The target is a DNA-binding protein from Gammaproteobacteria, possibly a single domain of it. The site is a largely helical surface where a small leucine patch lies among charged and polar residues, and the binder is a nanobody.

Target sequence: MMAGEIFRLLAKGIHPETGELLPPASVVHTPEAIRLLFALAEEFSSVNFSAVKRQEKVKLTPEERREKNRAEGRPGNAYLPWSEEQKQELIALFRQGHSVSDLAGLCERSPRSIAMQLEKQALITAEQAAAFS

Starting nanobody: AVQLQASGGGFVQPGGSLRLSCAASGFTFSSYAMGWFRQAPGKEREFVSYISSSGGATYYEDSVKGRFTISRDNSKNTVYLQMNSLRAEDTATYYCAAIETFSLKPERYKYWGQGTQVTVSS

Structure prediction before any mutation:
């Protein structure tokens, strides 16, 4: 993924790895931050961010992430990536008639994360997914 | 070392009740969802019940709905399966297992108990 794409996603208030909306209180939602992020997206459009080593000081194991999520009142699997198997099981349960709310509880993800995943799979419309902001 | 110790099985007549327990050690129990599976001789291991890491969401196989209740006590690192109105077809070895998120599929579960035998016979 090019660094410009990362900056563009952040300017839209979207987490580049998970696709979840960033918290409403995040500084990325201010007009100044949005303008800067779009300007950086243009300036760094040819920079390959995937080659940059990740900073390990703040990286949590999945178990540590789940513990932190629970301590901060978030769903247990928030900010963890979706595996292909998790996506396939989500799709099957949705087609069986399980609600977004039920699936959020079972998967320990926000309703917004569930809705965005279903939209990516064309099971709900973008308007339906937006209702879970 | 990770251990899941299932207990509470036994012999019971049809219509009877049993309560299974599964004590966990060697991992952060409260970060994992838990499932119960069962396997009768000559059959594949099948999903029975699931509980999310917080205990806030549960899921049951259709044949056990209304008869079985999964619960957990994160302060005791233990998951339970209350089995009521037992039937002969519930006879199996029951296994507890740990997973990061919801799945019906046994191959996706990370840690497994050794199992406890439940036999329902007149």

All structures and effects on binding are computed, not measured. Numbering runs sequentially along each chain and follows no antibody scheme.

At the start, the binder's CDR1 meets target Arg66 and Glu67. CDR2 and CDR3 together cover target Leu93 and Leu106, with hydrogen bonds to Asn77, Glu89 and Glu108 around them. Each variant is compared with its parent, the best design so far.

## Tyr50Leu

In CDR2, Tyr50Leu replaces a tyrosine that lies against target Leu106 and hydrogen-bonds to its backbone. The predicted effect on binding is a large reduction. Leu50 makes no lasting contact, probably because it is too short and lacks the hydroxyl.

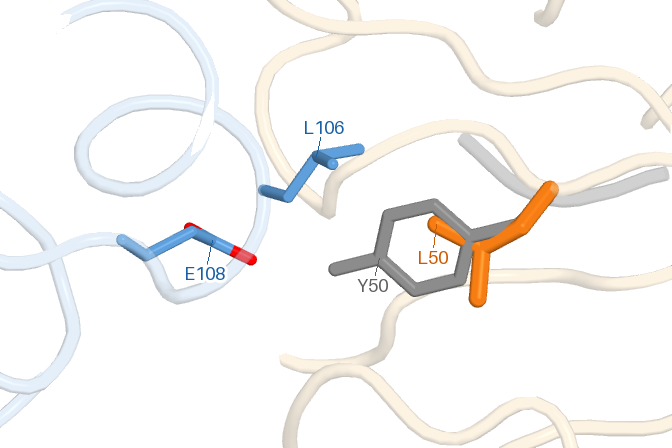
Tyr50Leu beside target Leu106 and Glu108, with the old side chain gray, the new one orange and target residues blue. Each close-up shows one of several predicted models, with close polar atoms joined by dashes; the text counts only contacts that most of the models share.

## Ser30Glu+Ser53His+Tyr59Asn

Binder Ser30 in CDR1 grazes target Arg70. In CDR2, Ser53 hydrogen-bonds to target Glu108, and Tyr59 rests on target Leu93, His98 and Leu106. With all three changed, modelled affinity is higher, and this variant becomes the parent.

The pose shifts: His53 leans on target Arg70, while Asn59 hydrogen-bonds to target His98 and still touches Leu106. Glu30 has no steady partner. The gain cannot be assigned to any one change.

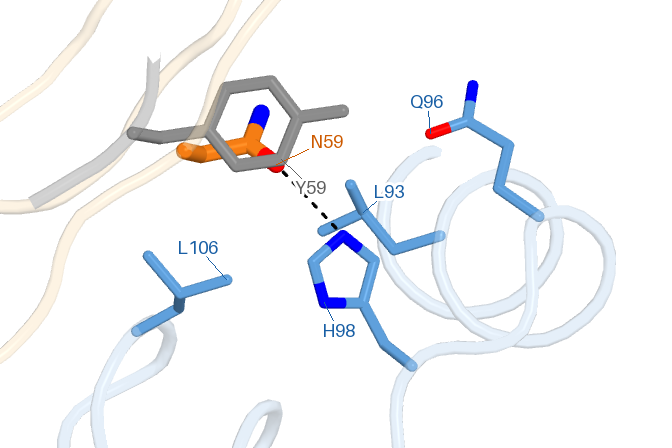
Tyr59Asn with target Leu93, Gln96, His98 and Leu106.

## Thr101Val

Binder Thr101 in CDR3 touches target Arg66 and hydrogen-bonds to Asn77 and Glu108. The change to valine sharply decreases predicted affinity. Val101 only brushes target Arg66, Asn77 and Gln86. The two side chains are nearly the same size, so the lost hydroxyl is the likely cause.

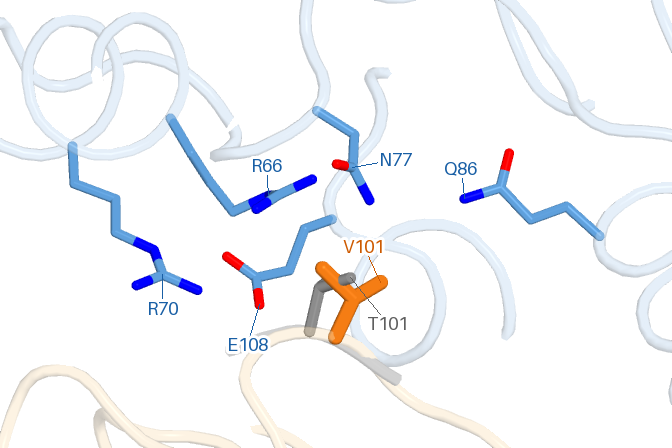
Thr101Val with target Arg66, Asn77, Gln86 and Glu108.

## Ser31Arg+Phe102Tyr+Ser103Pro

The backbone of binder Ser31 bonds to target Arg70. In CDR3, Phe102 covers target Leu93 and Leu106, and Ser103 skims target Glu85 and Glu89. Introducing these changes greatly lowers expected affinity. The variant cannot be placed reliably on the target, so contacts do not reveal which change is responsible.

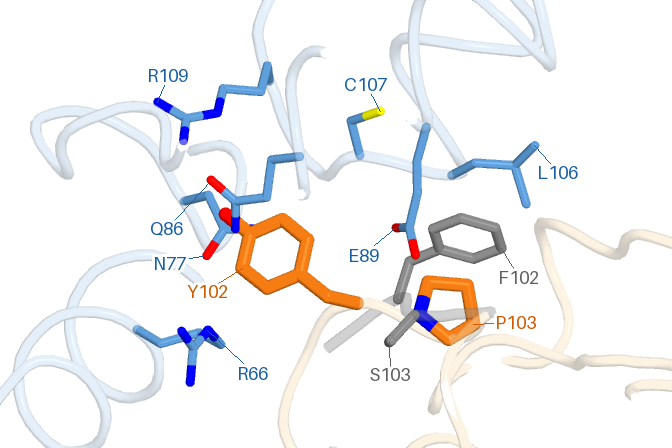
Phe102Tyr+Ser103Pro, overlaid on the parent's pose, near target Gln86, Glu89 and Leu106.

## His53Ser

His53Ser restores the starting residue where the binder's histidine meets target Arg70. The model leaves the interface about as strong as before, and the parent is retained. In a shifted pose, Ser53 bonds again to target Glu108 and binder Tyr50 to the target Leu106 backbone, but binder Asn59 loses target His98 and Leu106. The gains and losses appear to cancel.

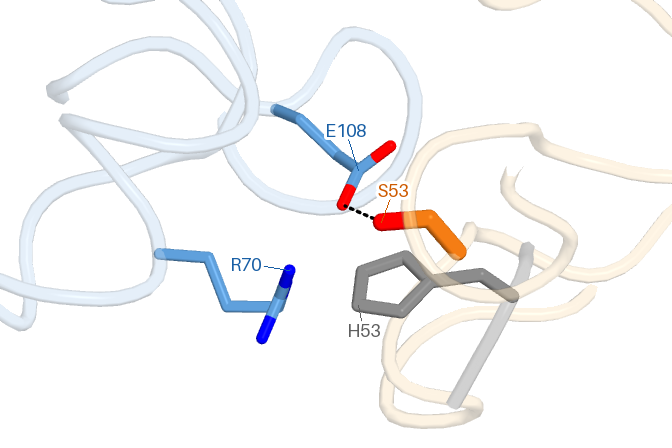
His53Ser with target Arg70 and Glu108.

## His53Ser+Thr101Leu+Phe102Leu

These changes replace binder His53 at target Arg70, Thr101 with its bonds to target Asn77 and Glu108, and Phe102 on the leucine patch. Judged against the parent, the computed effect is a steep loss of binding. No dependable pose emerges. Losing the threonine hydroxyl may contribute, as with valine.

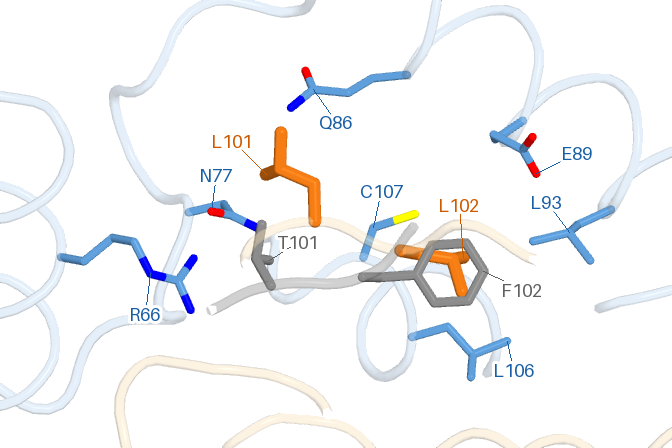
Thr101Leu+Phe102Leu with target Arg66, Asn77, Leu93 and Leu106.

## Leu104Lys

Binder Leu104 in CDR3 rests against target Glu89 and bonds to it through the backbone. The lysine variant's predicted affinity is lower than the parent's. Lys104 only grazes target Glu89, Leu93 and Gln96, although binder Lys105 gains a salt bridge to target Glu85. Close packing seems to matter more at this position than a charge complementary to Glu89.

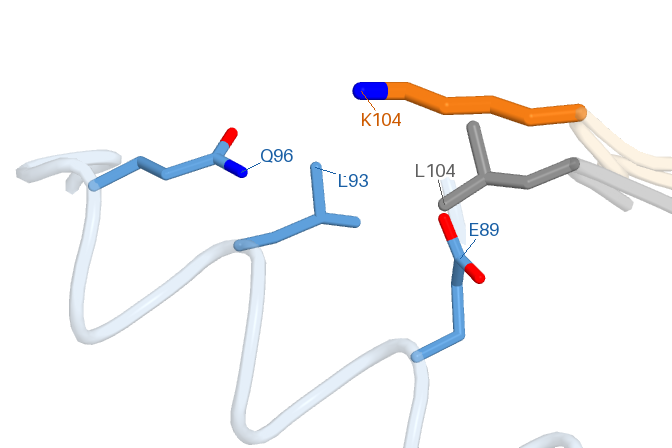
Leu104Lys with target Glu89, Leu93 and Gln96.

## Ser31Gly

Binder Ser31 in CDR1 hydrogen-bonds to target Arg70 through its backbone. The change to glycine does not appreciably alter modelled affinity, and serine stays. Gly31 makes the same bond, suggesting that the serine side chain adds little.

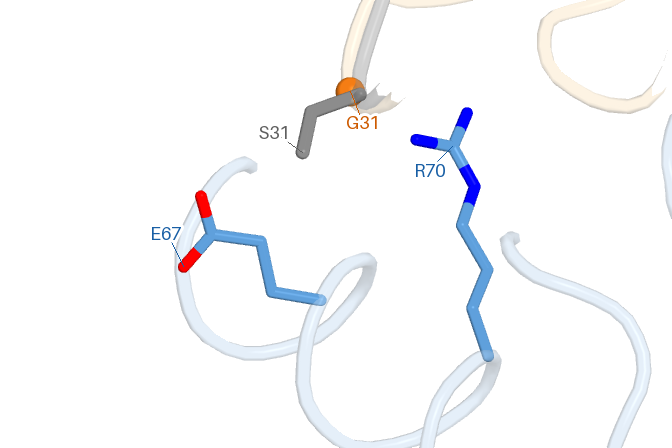
Ser31Gly with target Glu67 and Arg70.

## His53Ser+Thr58Ala+Asn59Tyr

In the binder's CDR2, His53 touches target Arg70, Thr58 skims target Leu106, and Asn59 contacts target His98 and Leu106. Introducing the three changes decreases predicted affinity.

Ser53 and Tyr59 recover their starting contacts and Ala58 remains peripheral, but the backbones of binder Ser31 and Glu100 let go of target Arg70. Since His53Ser alone is neutral, the cost plausibly involves Tyr59, though Ala58 cannot be excluded.

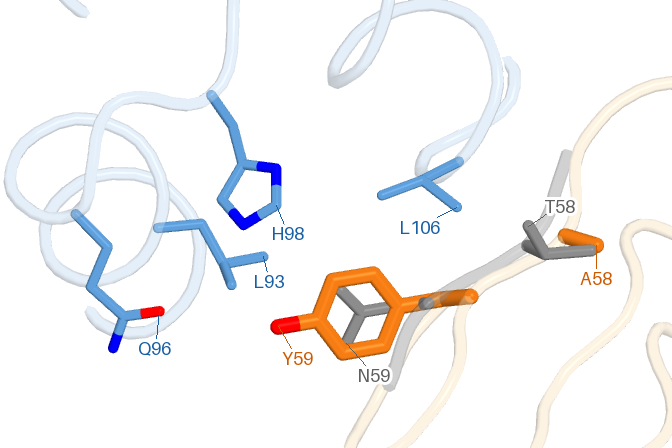
Thr58Ala+Asn59Tyr with target Leu93, Gln96, His98 and Leu106.

## Leu104Tyr

Leu104Tyr places an aromatic ring where the binder's leucine contacts target Glu89. The model predicts a stronger interface, and this variant becomes the parent.

Tyr104 keeps the backbone bond, spreads across target Glu89, Ala92 and Leu93, and hydrogen-bonds to Gln96. Binder Asn59 and the backbone of binder Tyr60 also gain bonds to that glutamine. The ring probably suits this helix because it covers nonpolar surface while carrying a hydroxyl to the polar edge.

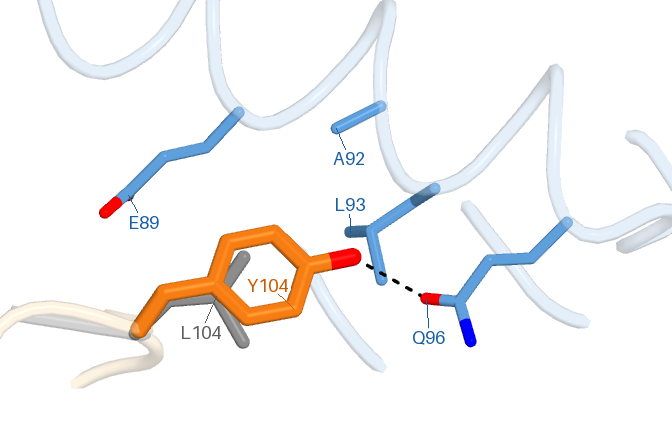
Leu104Tyr with target Glu89, Ala92, Leu93 and Gln96.

## Thr101Glu

Thr101Glu adds a negative charge where the binder's threonine meets target Arg66, Asn77 and Glu108. The expected effect on binding is a large reduction. Glu101 forms a salt bridge with target Arg66 and bonds to Asn77 and Gln86, yet loses Glu108. The new contacts look favorable and do not explain the drop, but confining a carboxylate near target Glu108 may be costly.

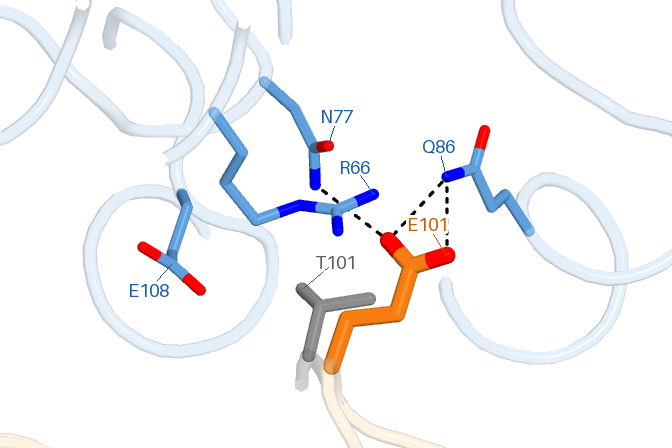
Thr101Glu with target Arg66, Asn77, Gln86 and Glu108.

## His53Ser+Thr101Leu+Phe102Leu with Tyr104

This combination recurs in the current parent, where binder His53 and Thr101 keep their partners and Phe102 touches target Glu89 as well as the leucines. Computed affinity is far below the parent's. Again the pose is uncertain, so binder Tyr104 evidently does not compensate.

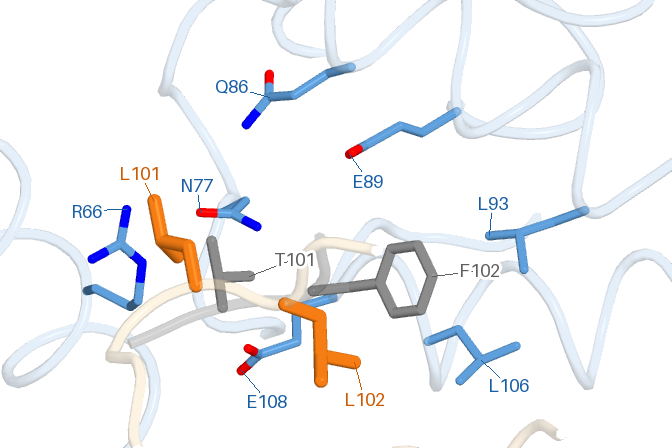
Thr101Leu+Phe102Leu, overlaid on the parent's pose, near target Asn77, Leu93, Leu106 and Glu108.

## Asn59His+Glu100Lys+Phe102Tyr

Binder Asn59 bonds to target Gln96 and His98 and shares the leucine patch with binder Phe102. Binder Glu100 lies against the like-charged target Glu63, its backbone bonded to Arg70. Together, the changes greatly decrease predicted affinity. No reliable pose is available to explain why, but any relief of charge repulsion is apparently outweighed.

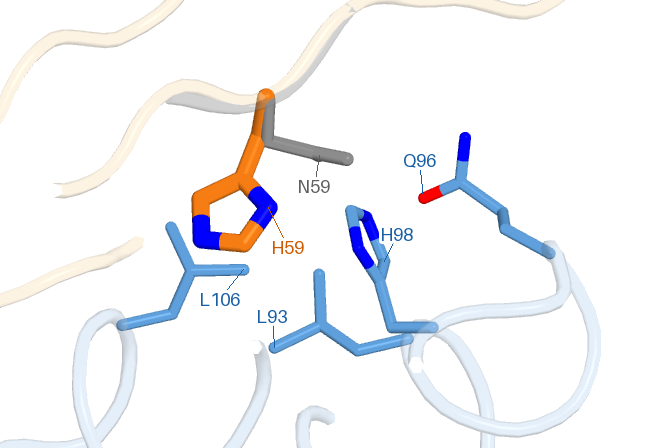
Asn59His, overlaid on the parent's pose, near target Leu93, Gln96, His98 and Leu106.

## Tyr50Ser+Asn59Ser+Ser103Ile

Binder Tyr50 and Asn59 both contact target Leu106, and binder Ser103 hydrogen-bonds to target Glu89. Introducing these changes lowers modelled affinity severely, with no trustworthy placement on the target. Shortening both CDR2 side chains may uncover the leucine patch, and isoleucine lacks serine's hydroxyl, but the effects cannot be separated.

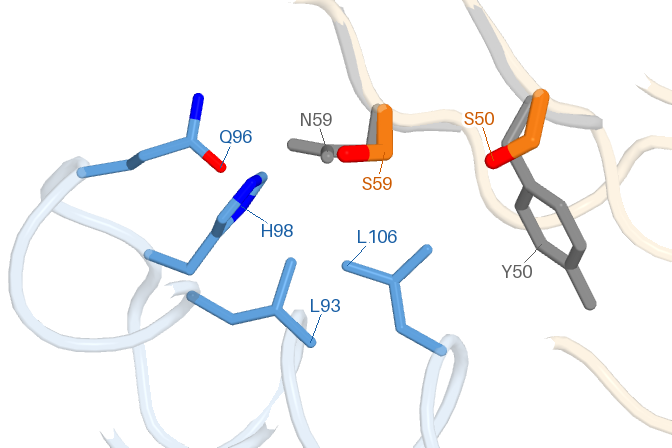
Tyr50Ser+Asn59Ser, overlaid on the parent's pose, near target Leu93, Gln96, His98 and Leu106.

## Ser31Asp+His53Ser+Thr101Leu

Binder Ser31 and His53 both engage target Arg70, while binder Thr101 bonds to target Asn77 and Glu108. According to the model, the changes weaken the interface greatly.

Asp31 forms a salt bridge with target Arg70, Ser53 bonds to target Glu108, and Leu101 touches target Gln86. The pose shifts, and binder Asn59 loses target Leu93, Gln96 and His98. The new salt bridge seemingly cannot repay the hydrogen bonds lost at binder positions 59 and 101.

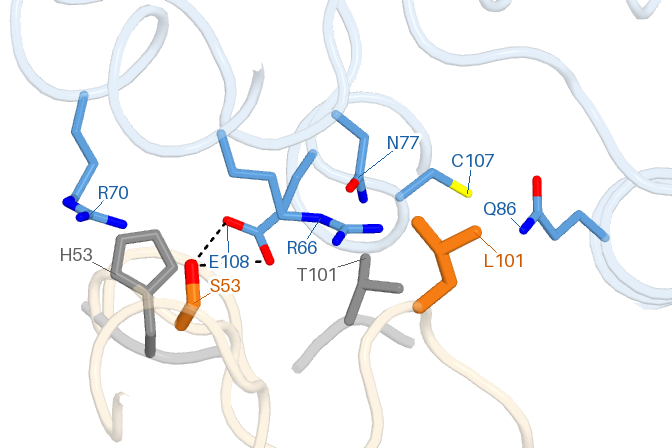
His53Ser+Thr101Leu with target Arg70, Asn77, Gln86 and Glu108.

## His53Ser+Thr101Phe+Phe102Ile

Here the binder gives up His53 at target Arg70, Thr101 at target Arg66, Asn77 and Glu108, and Phe102 on the leucine patch. The predicted effect on binding is roughly neutral, and the parent is kept.

Phe101 settles against target Trp82, Gln86 and Cys107, Ile102 still covers both leucines, and Ser53 bonds to target Glu108. The ring may reach enough new surface to offset the threonine's bonds, which valine and leucine do not, but it is seen only in this combination.

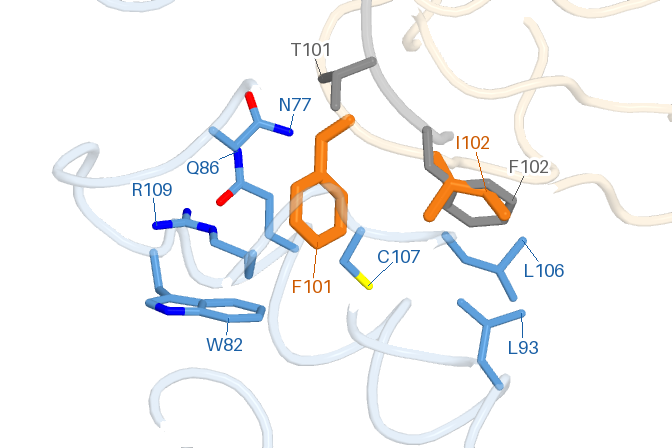
Thr101Phe+Phe102Ile with target Trp82, Gln86, Leu93, Leu106 and Cys107.

## Asn59Ser

Binder Asn59 touches target Leu93 and Leu106 and hydrogen-bonds to Gln96 and His98. The serine variant's expected affinity is much lower. Ser59 retains only target Leu106, and the binder's framework residues Tyr60 and Asp62 lose their bonds to target Gln96. The amide probably has the length and polarity to support this wider network.

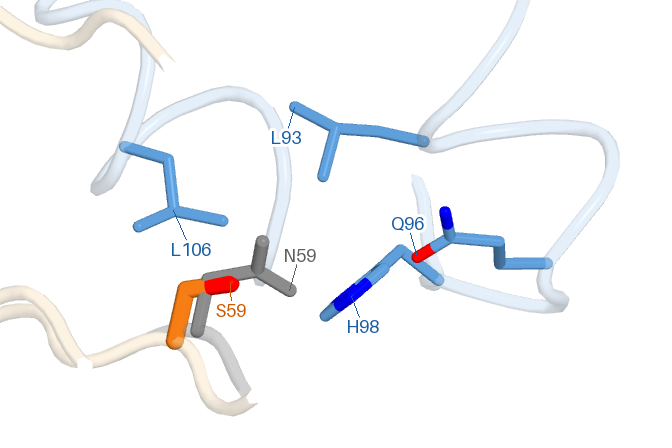
Asn59Ser with target Leu93, Gln96, His98 and Leu106.

## Phe102Arg

Binder Phe102 lies across target Glu89, Leu93 and Leu106. The change to arginine decreases computed affinity drastically and leaves the pose unresolved. A charged group is probably ill suited to the leucine patch, even with a glutamate nearby.

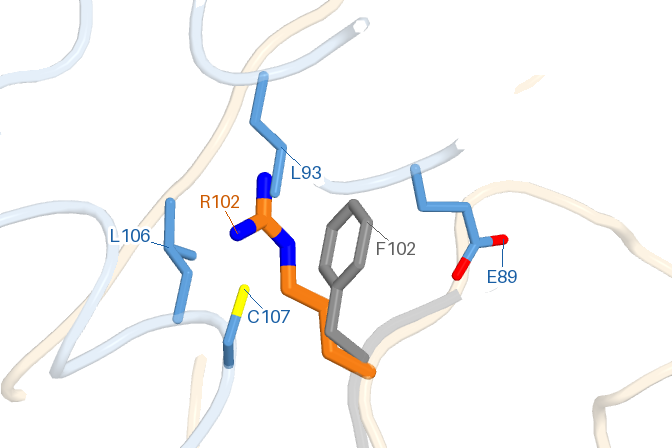
Phe102Arg, overlaid on the parent's pose, near target Glu89, Leu93, Leu106 and Cys107.

## Final design and site preferences

The best design carries Ser30Glu+Ser53His+Tyr59Asn+Leu104Tyr. It is predicted to bind better than the starting nanobody, and its interface is modelled with confidence.

Final nanobody: AVQLQASGGGFVQPGGSLRLSCAASGFTFESYAMGWFRQAPGKEREFVSYISHSGGATNYEDSVKGRFTISRDNSKNTVYLQMNSLRAEDTATYYCAAIETFSYKPERYKYWGQGTQVTVSS

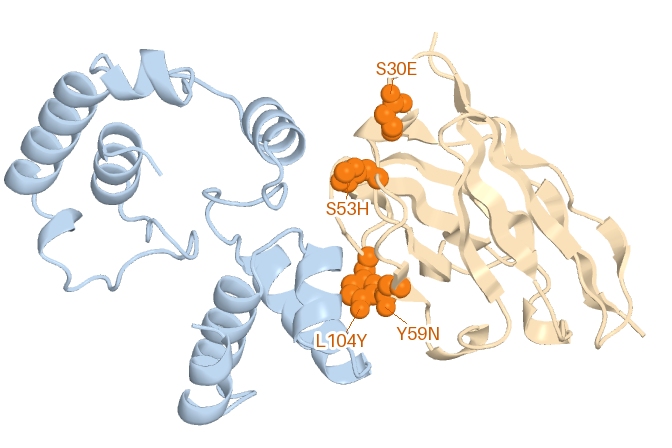
The final complex, with the target pale blue, the binder pale orange and side chains that differ from the start as orange spheres.

The predictions favor a binder that covers target Leu93 and Leu106 and hydrogen-bonds to the surrounding rim. Binder Tyr50 and a hydrophobic residue at 102, with phenylalanine the best supported, supply the cover. Tyr104 extends it to target Gln96, and Asn59 links that glutamine with target His98. Binder position 101 favors threonine, bonded to target Asn77 and Glu108, although phenylalanine is tolerated alongside Ser53 and Ile102. There is more freedom at binder position 31, which accepts glycine, and at 53, which accepts histidine or serine.

The predictions disfavor smaller side chains in place of binder Tyr50 or Asn59, and valine or, in the combinations tried, leucine at 101. They also disfavor Glu101, Arg102 and Lys104 in the binder, even though each position lies near an opposite charge on the target.